Target, the bacterial integron cassette protein VCH-CASS1: MPRSIADIGVLQQYIRGVLERAEHHAANVDEVLFALAGAVVWRKDDEHLEVMLRDGDMKNVLWVHVDGTRYAIAYDHVTQAIQVRRGSTHGPVLASFTNATPHRGIKAFFAGL

Starting design, an 85-residue minibinder: DDDEDIKKFLKFKDKEEIIDFFIKLGEKLREKKDRSSKSSKILRKYLPEAAVVVLFKFADEDDDDDDLDEILSLKILEKLLDEDD

Structure prediction before any mutation:
């Protein structure tokens, strides 16, 4: 099934936004974003990706659906990490990723979704 | 020159290879310790965006014509692959 061109733009916009807004802290997440992008493309179902550039104090939130469940992926300024939350930006944190995270751990997390 | 078909080099055989390829790209960036160099800044800023286009292109299985985003993505990935020794 062809993927939407809008999904390409949404994921590109998310990645660009994270790198730009974490300008002084991008060194914590700029490498792990590769594995995250691959995992999203690998595991997303046929629901389209959504990005929000503003949501209260959180910016550059990506919503992805995997097997019918919605997840929110967002950069957290306090931990300087990318967090995956179930459901929404105020759902439980399921994972937290930085450039120190073994990238195979990201693959394992998404494989379990 | 005909041996440098980036599309053949980036062809994925199954969908799990997509994540493994991106893990490898991230590890290559980690090996480049000089984060202030011009080439490092270009890679860290544009390679994730370019890689998304390539991923969707190959995951989509469509046989589309070359477009600007794909060409840019392939050129950036080519620079990353050529920059090491």
């Amino acid at each position: 099934m062809p993927r939407s061109i809008a999904d390409i733009g949404v994921l590109q916009q998310y990645i660009r936004g994270v790198l730009e807004r974490a300008e002084h802290h991008a060194a914590n997440v700029d490498e792990v974003l590769f594995a995250l992008a691959g995992a999203v493309v690998w595991r997303k179902d046929d629901e389209h990706l959504e990005v929000m550039l503003r949501d209260g104090d959180m910016k550059n939130v990506l919503w992805v659906h995997v097997d019918g469940t919605r997840y929110a992926i967002a950069y957290d300024h306090v931990t300087q990490a990318i967090q995956v939350r179930r459901g929404s930006t105020h759902g439980p944190v399921l994972a937290s990723f930085t450039n120190a995270t073994p990238h195979r751990g990201i693959k394992a997390f998404f494989a379990g979704l | 020159d005909d041996d440098e078909d980036i599309k053949k080099f980036l062809k994925f055989k199954d969908k799990e290879e997509i994540i493994d390829f991106f893990i490898k790209l991230g590890e290559k960036l980690r090996e480049k310790k000089d984060r202030s160099s011009k080439s490092s800044k270009i890679l860290r800023k544009y390679l994730p965006e370019a890689a998304v286009v390539v991923l969707f292109k190959f995951a989509d299985e469509d046989d589309d014509d070359d477009d600007l985003d794909e060409i840019l993505s392939l050129k950036i990935l080519e620079k990353l692959l050529d920059e090491d020794d």

The site is mostly helical. The target offers a nonpolar surface around Ile8, Ile15, Phe34, Gly38, Val41 and Trp42, bordered by acidic Asp30 and Glu31 and basic Arg16 and Lys107. The binder covers it mainly with its second and third helices. All structures and outcomes here come from computation, and no affinity has been measured.

The first design carries I71R, in the binder's fourth helix, where Ile71 has no lasting contact with the target. With I71R in place, the target is predicted to be engaged better than by the starting design. Arg71 makes no lasting contact either, and binder Val52 loses target Ile8, so the contacts do not explain the gain. This design becomes the incumbent.

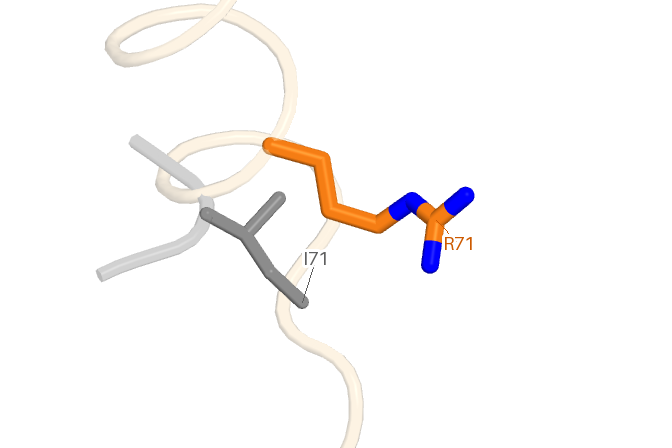
I71R, with no target residue near enough to draw; close-ups show the old side chain in gray, the new in orange and target residues in blue. Only one of the repeated predictions is pictured each time, with dashes for its possible hydrogen bonds; only those that persist from model to model count as bonds in the text.

E16Q+R30K+K33P changes three charged residues in helix 2. Binder Glu16 lies against target Trp42 and pairs with Lys107; binder Arg30 pairs with target Glu31 and hydrogen-bonds to the Asn99 backbone; binder Lys33 bridges target Asp30 and Glu31. The predicted binding call is greatly weakened relative to the incumbent, and no reliable pose emerges. Lost charge pairing and a helix-breaking proline are both plausible causes.

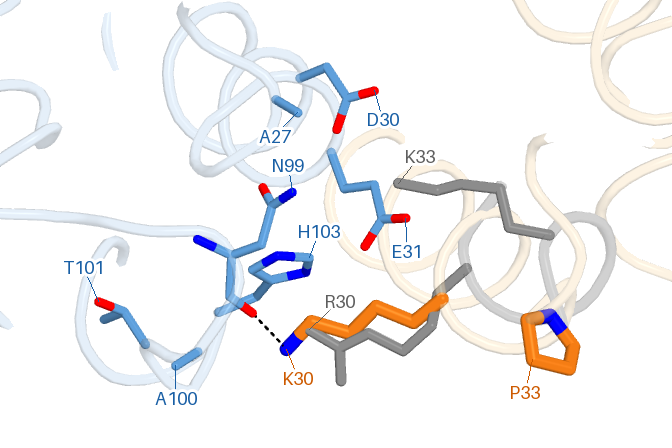
R30K and K33P, with target Asp30, Glu31, Asn99 and His103.

In I23M+L47Y, the residues replaced are Ile23, which sits against target Ala35, His103, Arg104 and Lys107, and Leu47 of helix 3, which meets target Phe34. The pair is a predicted loss for binding, and the binder's placement becomes uncertain. A longer or bulkier side chain may fit poorly at either spot.

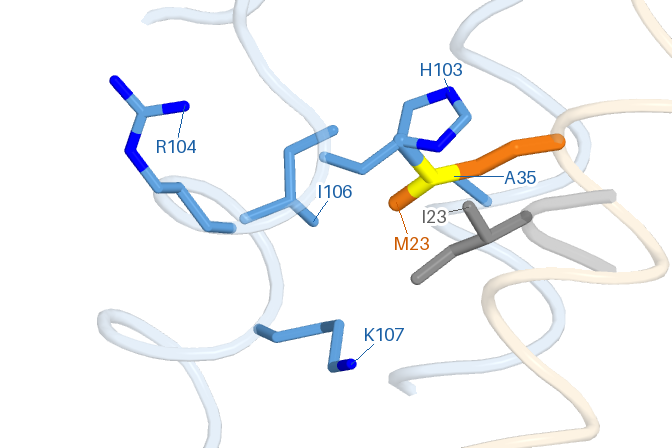
I23M, with target Ala35, His103, Arg104 and Lys107.

K15M+E27Y+L29M falls entirely in helix 2. Lys15 rests on target Trp42 near the like-charged Arg3, Glu27 grazes target His103, and Leu29 touches target Asp30 and Glu31. This variant is expected to engage the target less strongly than the incumbent does. Without a dependable pose, the loss cannot be traced to any one mutation.

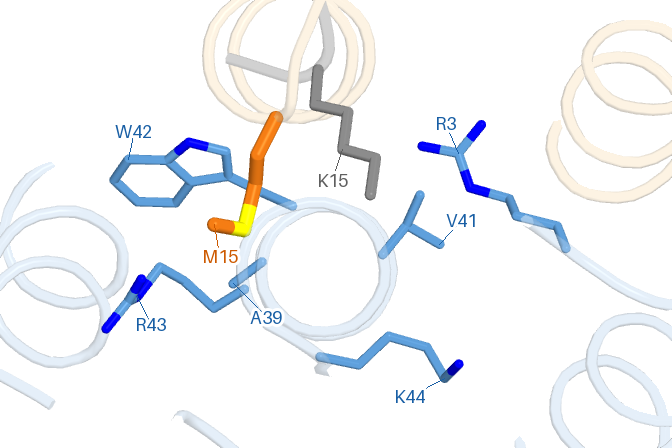
K15M laid onto the earlier design's pose, with target Arg3, Val41 and Trp42.

L43F+A51V+A59N alters helix 3, where Leu43 has no stable target contact, Ala51 meets target Phe34, and Ala59 brushes target Arg3 and Ile8. Its computed interface is likely better than the incumbent's. Val51 reaches target Ile15 and Ala37 as well as Phe34, Asn59 meets target Ser4, and Phe43 makes no steady contact. Fuller nonpolar packing at position 51 is an attractive explanation, though no design isolates it. All three mutations are carried forward.

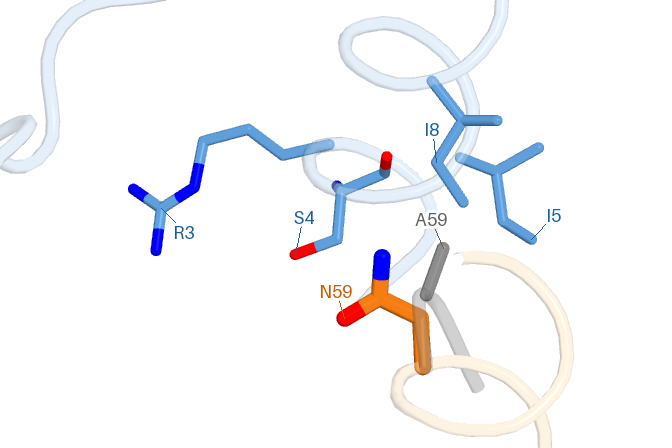
A59N, with target Arg3, Ser4, Ile5 and Ile8.

V51M replaces the valine now lodged among target Ile15, Phe34 and Ala37. With methionine there, the target is predicted to be engaged worse than by the incumbent. Met51 keeps only Ile15, and binder Lys33 loses its salt bridge to target Asp30, although binder Arg35 gains one. The hollow appears to suit a compact side chain better than a long, flexible one, so valine stays.

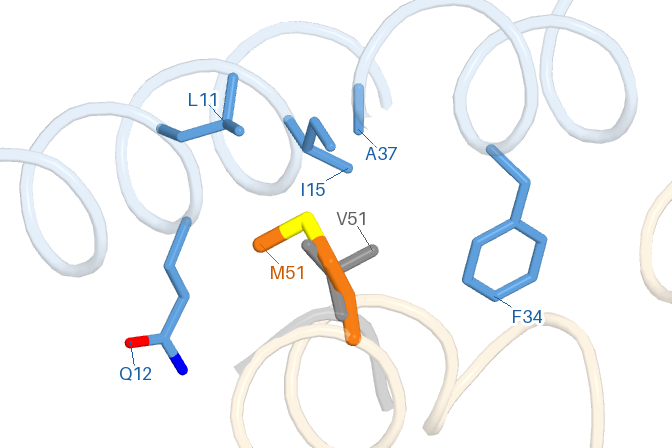
V51M, with target Ile15, Phe34 and Ala37.

E16M+L55M takes away Glu16, the partner of target Trp42 and Lys107, and helix 3's Leu55, which contacts target Ile8 and Val41. Modelled binding is much weaker than the incumbent's, with no trustworthy pose. Methionine cannot pair with Lys107 and may not reproduce leucine's fit, so either mutation could be responsible.

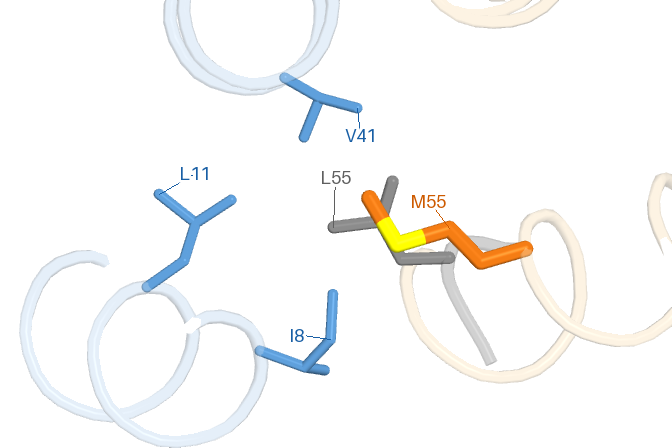
L55M, with target Ile8, Leu11 and Val41.

F12S+K15N changes Phe12, a loop residue with no persistent target contact, and Lys15, which leans on target Trp42. The pair is predicted to be roughly binding-neutral. Ser12 stays clear of the target and Asn15 only skims Trp42, suggesting that the lysine's contact is dispensable. The incumbent stands.

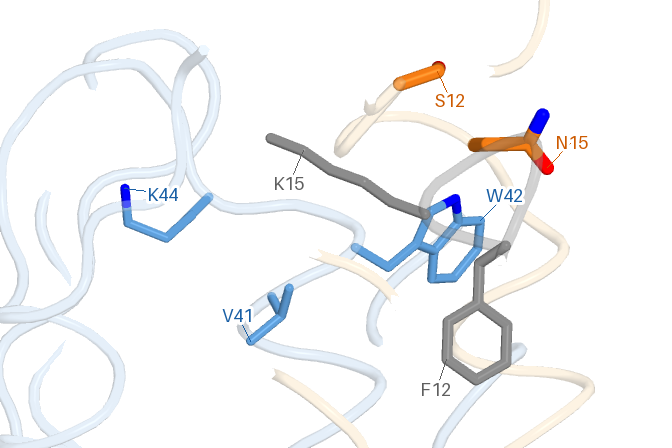
K15N and F12S, with target Val41, Trp42 and Lys44.

L29R acts on a leucine that now touches target Asp30, Glu31 and Phe34. The variant is expected to engage the target far less strongly than the incumbent does, and it has no well-defined pose. Arginine might seem a natural partner for the two acids, but this position probably needs nonpolar packing against Phe34 more than it needs a charge.

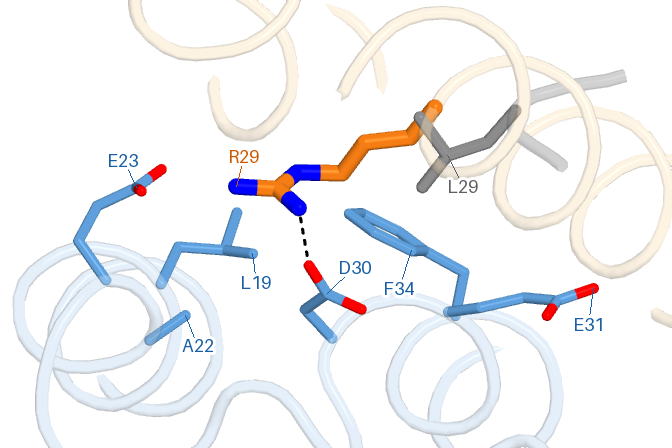
L29R, with target Asp30, Glu31 and Phe34.

I18V shortens a helix 2 residue that makes only glancing contact with target Gly38 and Val41. The computed interface is likely better than the incumbent's. Val18 has no steady target contact, while binder Glu49 gains a hydrogen bond to target Gln12 and binder Leu47 loses target Ile15. The helices may settle a little differently, but the contacts give no direct explanation. I18V is kept.

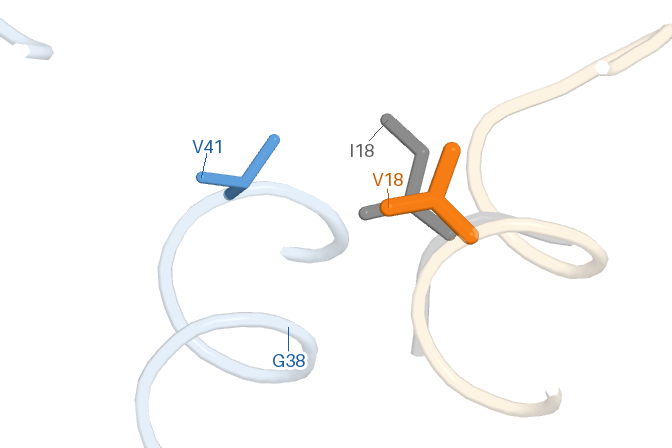
I18V, with target Gly38 and Val41.

I19A+R44I involves both interface helices. Ile19 covers target Gly38, Ala39, Trp42 and Lys107, and Arg44 forms a salt bridge with target Asp30. With both mutations in place, the target is predicted to be engaged better than by the incumbent. Ala19 retains Gly38 and Trp42, while Ile44 still touches Asp30 and adds target Leu19. Alanine may let helix 2 sit closer, and the new nonpolar contact may outweigh the lost charge pair, but their contributions cannot be separated. This is the new incumbent.

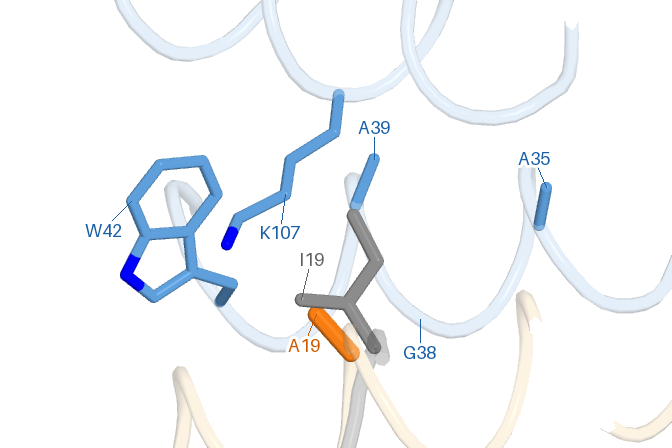
I19A, with target Gly38, Ala39, Trp42 and Lys107.

E16R reverses the charge of the glutamate that lies on target Trp42 and pairs with Lys107. The predicted binding call is sharply weakened relative to the incumbent. Arg16 still reaches Trp42, but now puts a positive charge beside Lys107. Repulsion replacing attraction is the likely cause, and a need for the acid would also fit the poor showing of the designs containing E16Q and E16M.

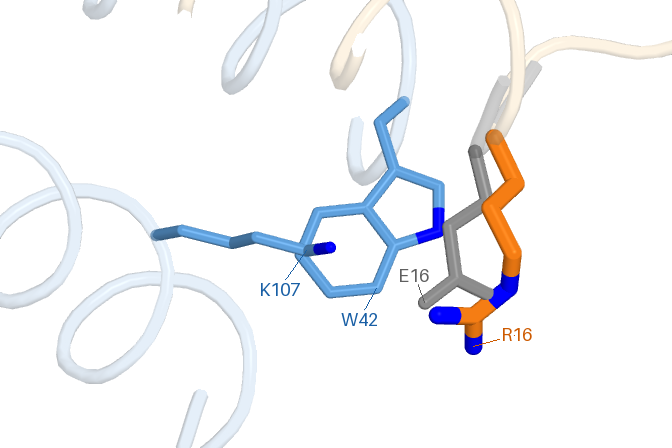
E16R, with target Trp42 and Lys107.

L55N+E61R replaces Leu55, set against target Ile8 and Val41, and Glu61, a loop residue that brushes target Pro2 and Ile5. The combination is a large predicted loss for binding. Asn55 touches target Ile5 and Ile8 but gives up Val41, Arg61 has no lasting contact, and binder Phe56 loses target Ile8. A polar amide probably suits this greasy patch badly, though E61R may contribute.

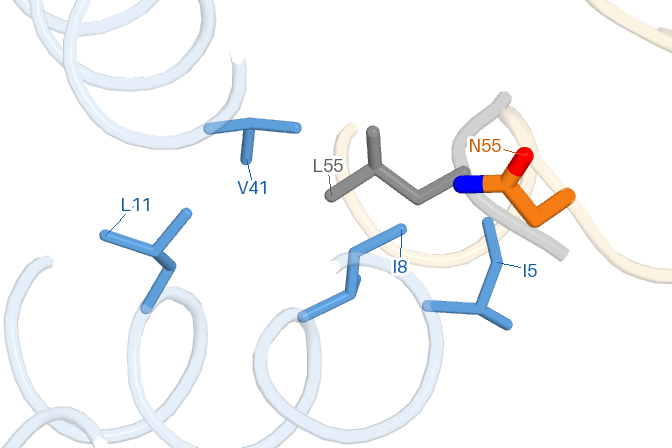
L55N, with target Ile5, Ile8, Leu11 and Val41.

In G26A+P48L, Gly26 of helix 2 starts at the edge of contact with target Glu31, Phe34 and His103, and Pro48 of helix 3 nestles against target Ile15, Arg16 and Leu19. The variant is expected to engage the target less strongly than the incumbent does. Ala26 presses against Glu31 and His103, while Leu48 trades Leu19 for Phe34 and hydrogen-bonds through its backbone to target Gln12. Binder Ala19 loses target Gly38, and binder Glu49 loses its hydrogen bond to Gln12. Added bulk at either position may nudge the helices out of place.

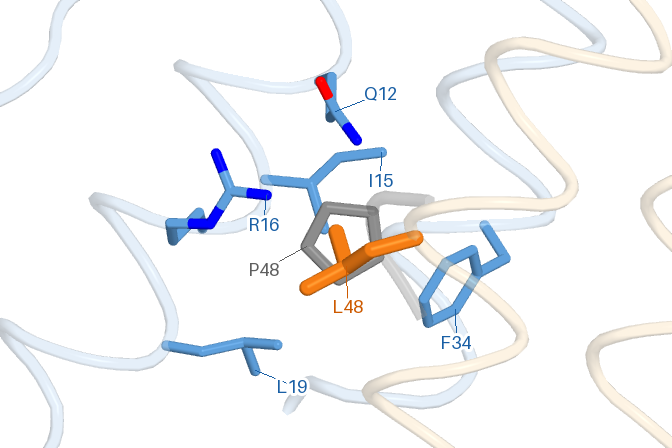
P48L, with target Gln12, Ile15, Arg16, Leu19 and Phe34.

I23V trims the isoleucine that meets target His103, Arg104 and Lys107. Its computed interface is likely about equal to the incumbent's. Val23 keeps all three partners, so the extra carbon of isoleucine seems unnecessary. The incumbent is retained.

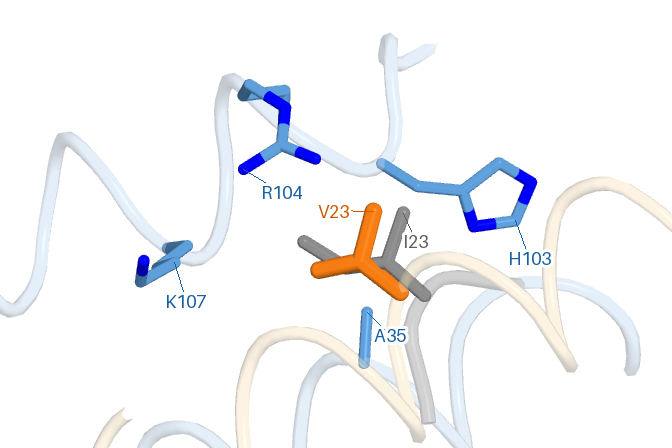
I23V, with target His103, Arg104 and Lys107.

G26A+L55S changes the glycine that skirts target Glu31, Phe34 and His103, along with the leucine spanning target Ile8 and Val41. With these in place, the target is predicted to be engaged far worse than by the incumbent. Ala26 again meets Glu31 and His103, and Ser55 reaches only Ile8. The loss is larger than with G26A+P48L, which points toward position 55, although neither mutation is tested alone. Both G26A designs also lose the contact between binder Ala19 and target Gly38, so the alanine remains suspect.

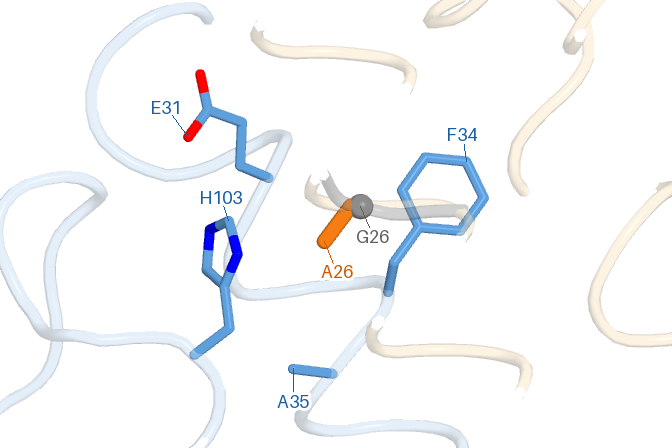
G26A, with target Glu31, Phe34, Ala35 and His103.

The best design overall carries I18V+I19A+L43F+R44I+A51V+A59N+I71R. It has a confidently modelled interface and is predicted to bind far better than the starting design.

Final sequence: DDDEDIKKFLKFKDKEEVADFFIKLGEKLREKKDRSSKSSKIFIKYLPEAVVVVLFKFNDEDDDDDDLDERLSLKILEKLLDEDD

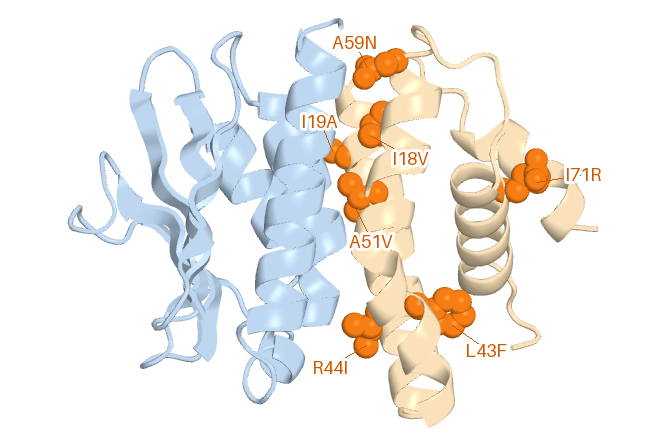
The final complex, with the target in pale blue, the binder in pale orange and side chains that differ from the start as orange spheres.

The predictions favor a close-fitting nonpolar core. Binder Phe22, Leu25, Leu29, Leu47 and Val51 gather around target Phe34, with valine preferred to methionine at 51. Binder Leu55 spans target Ile8 and Val41, and every design replacing it does much worse, albeit always with a second mutation. Alanine at 19 and isoleucine at 44 are favored as a pair, facing target Gly38 and Leu19 respectively, and position 23 accepts isoleucine or valine.

Around that core, the predictions most clearly favor an acid at binder position 16, opposite target Lys107. The best design also keeps Asp20 paired with that lysine, Arg30 and Lys33 at the target's Asp30 and Glu31 patch, and Glu49 with target Gln12 and Arg16. The clearest things to avoid are arginine at 16 or 29 and a long side chain at 51. On evidence from combined mutations only, the predictions also disfavor polar residues at 55, proline at 33, and added bulk at 26, 47 or 48.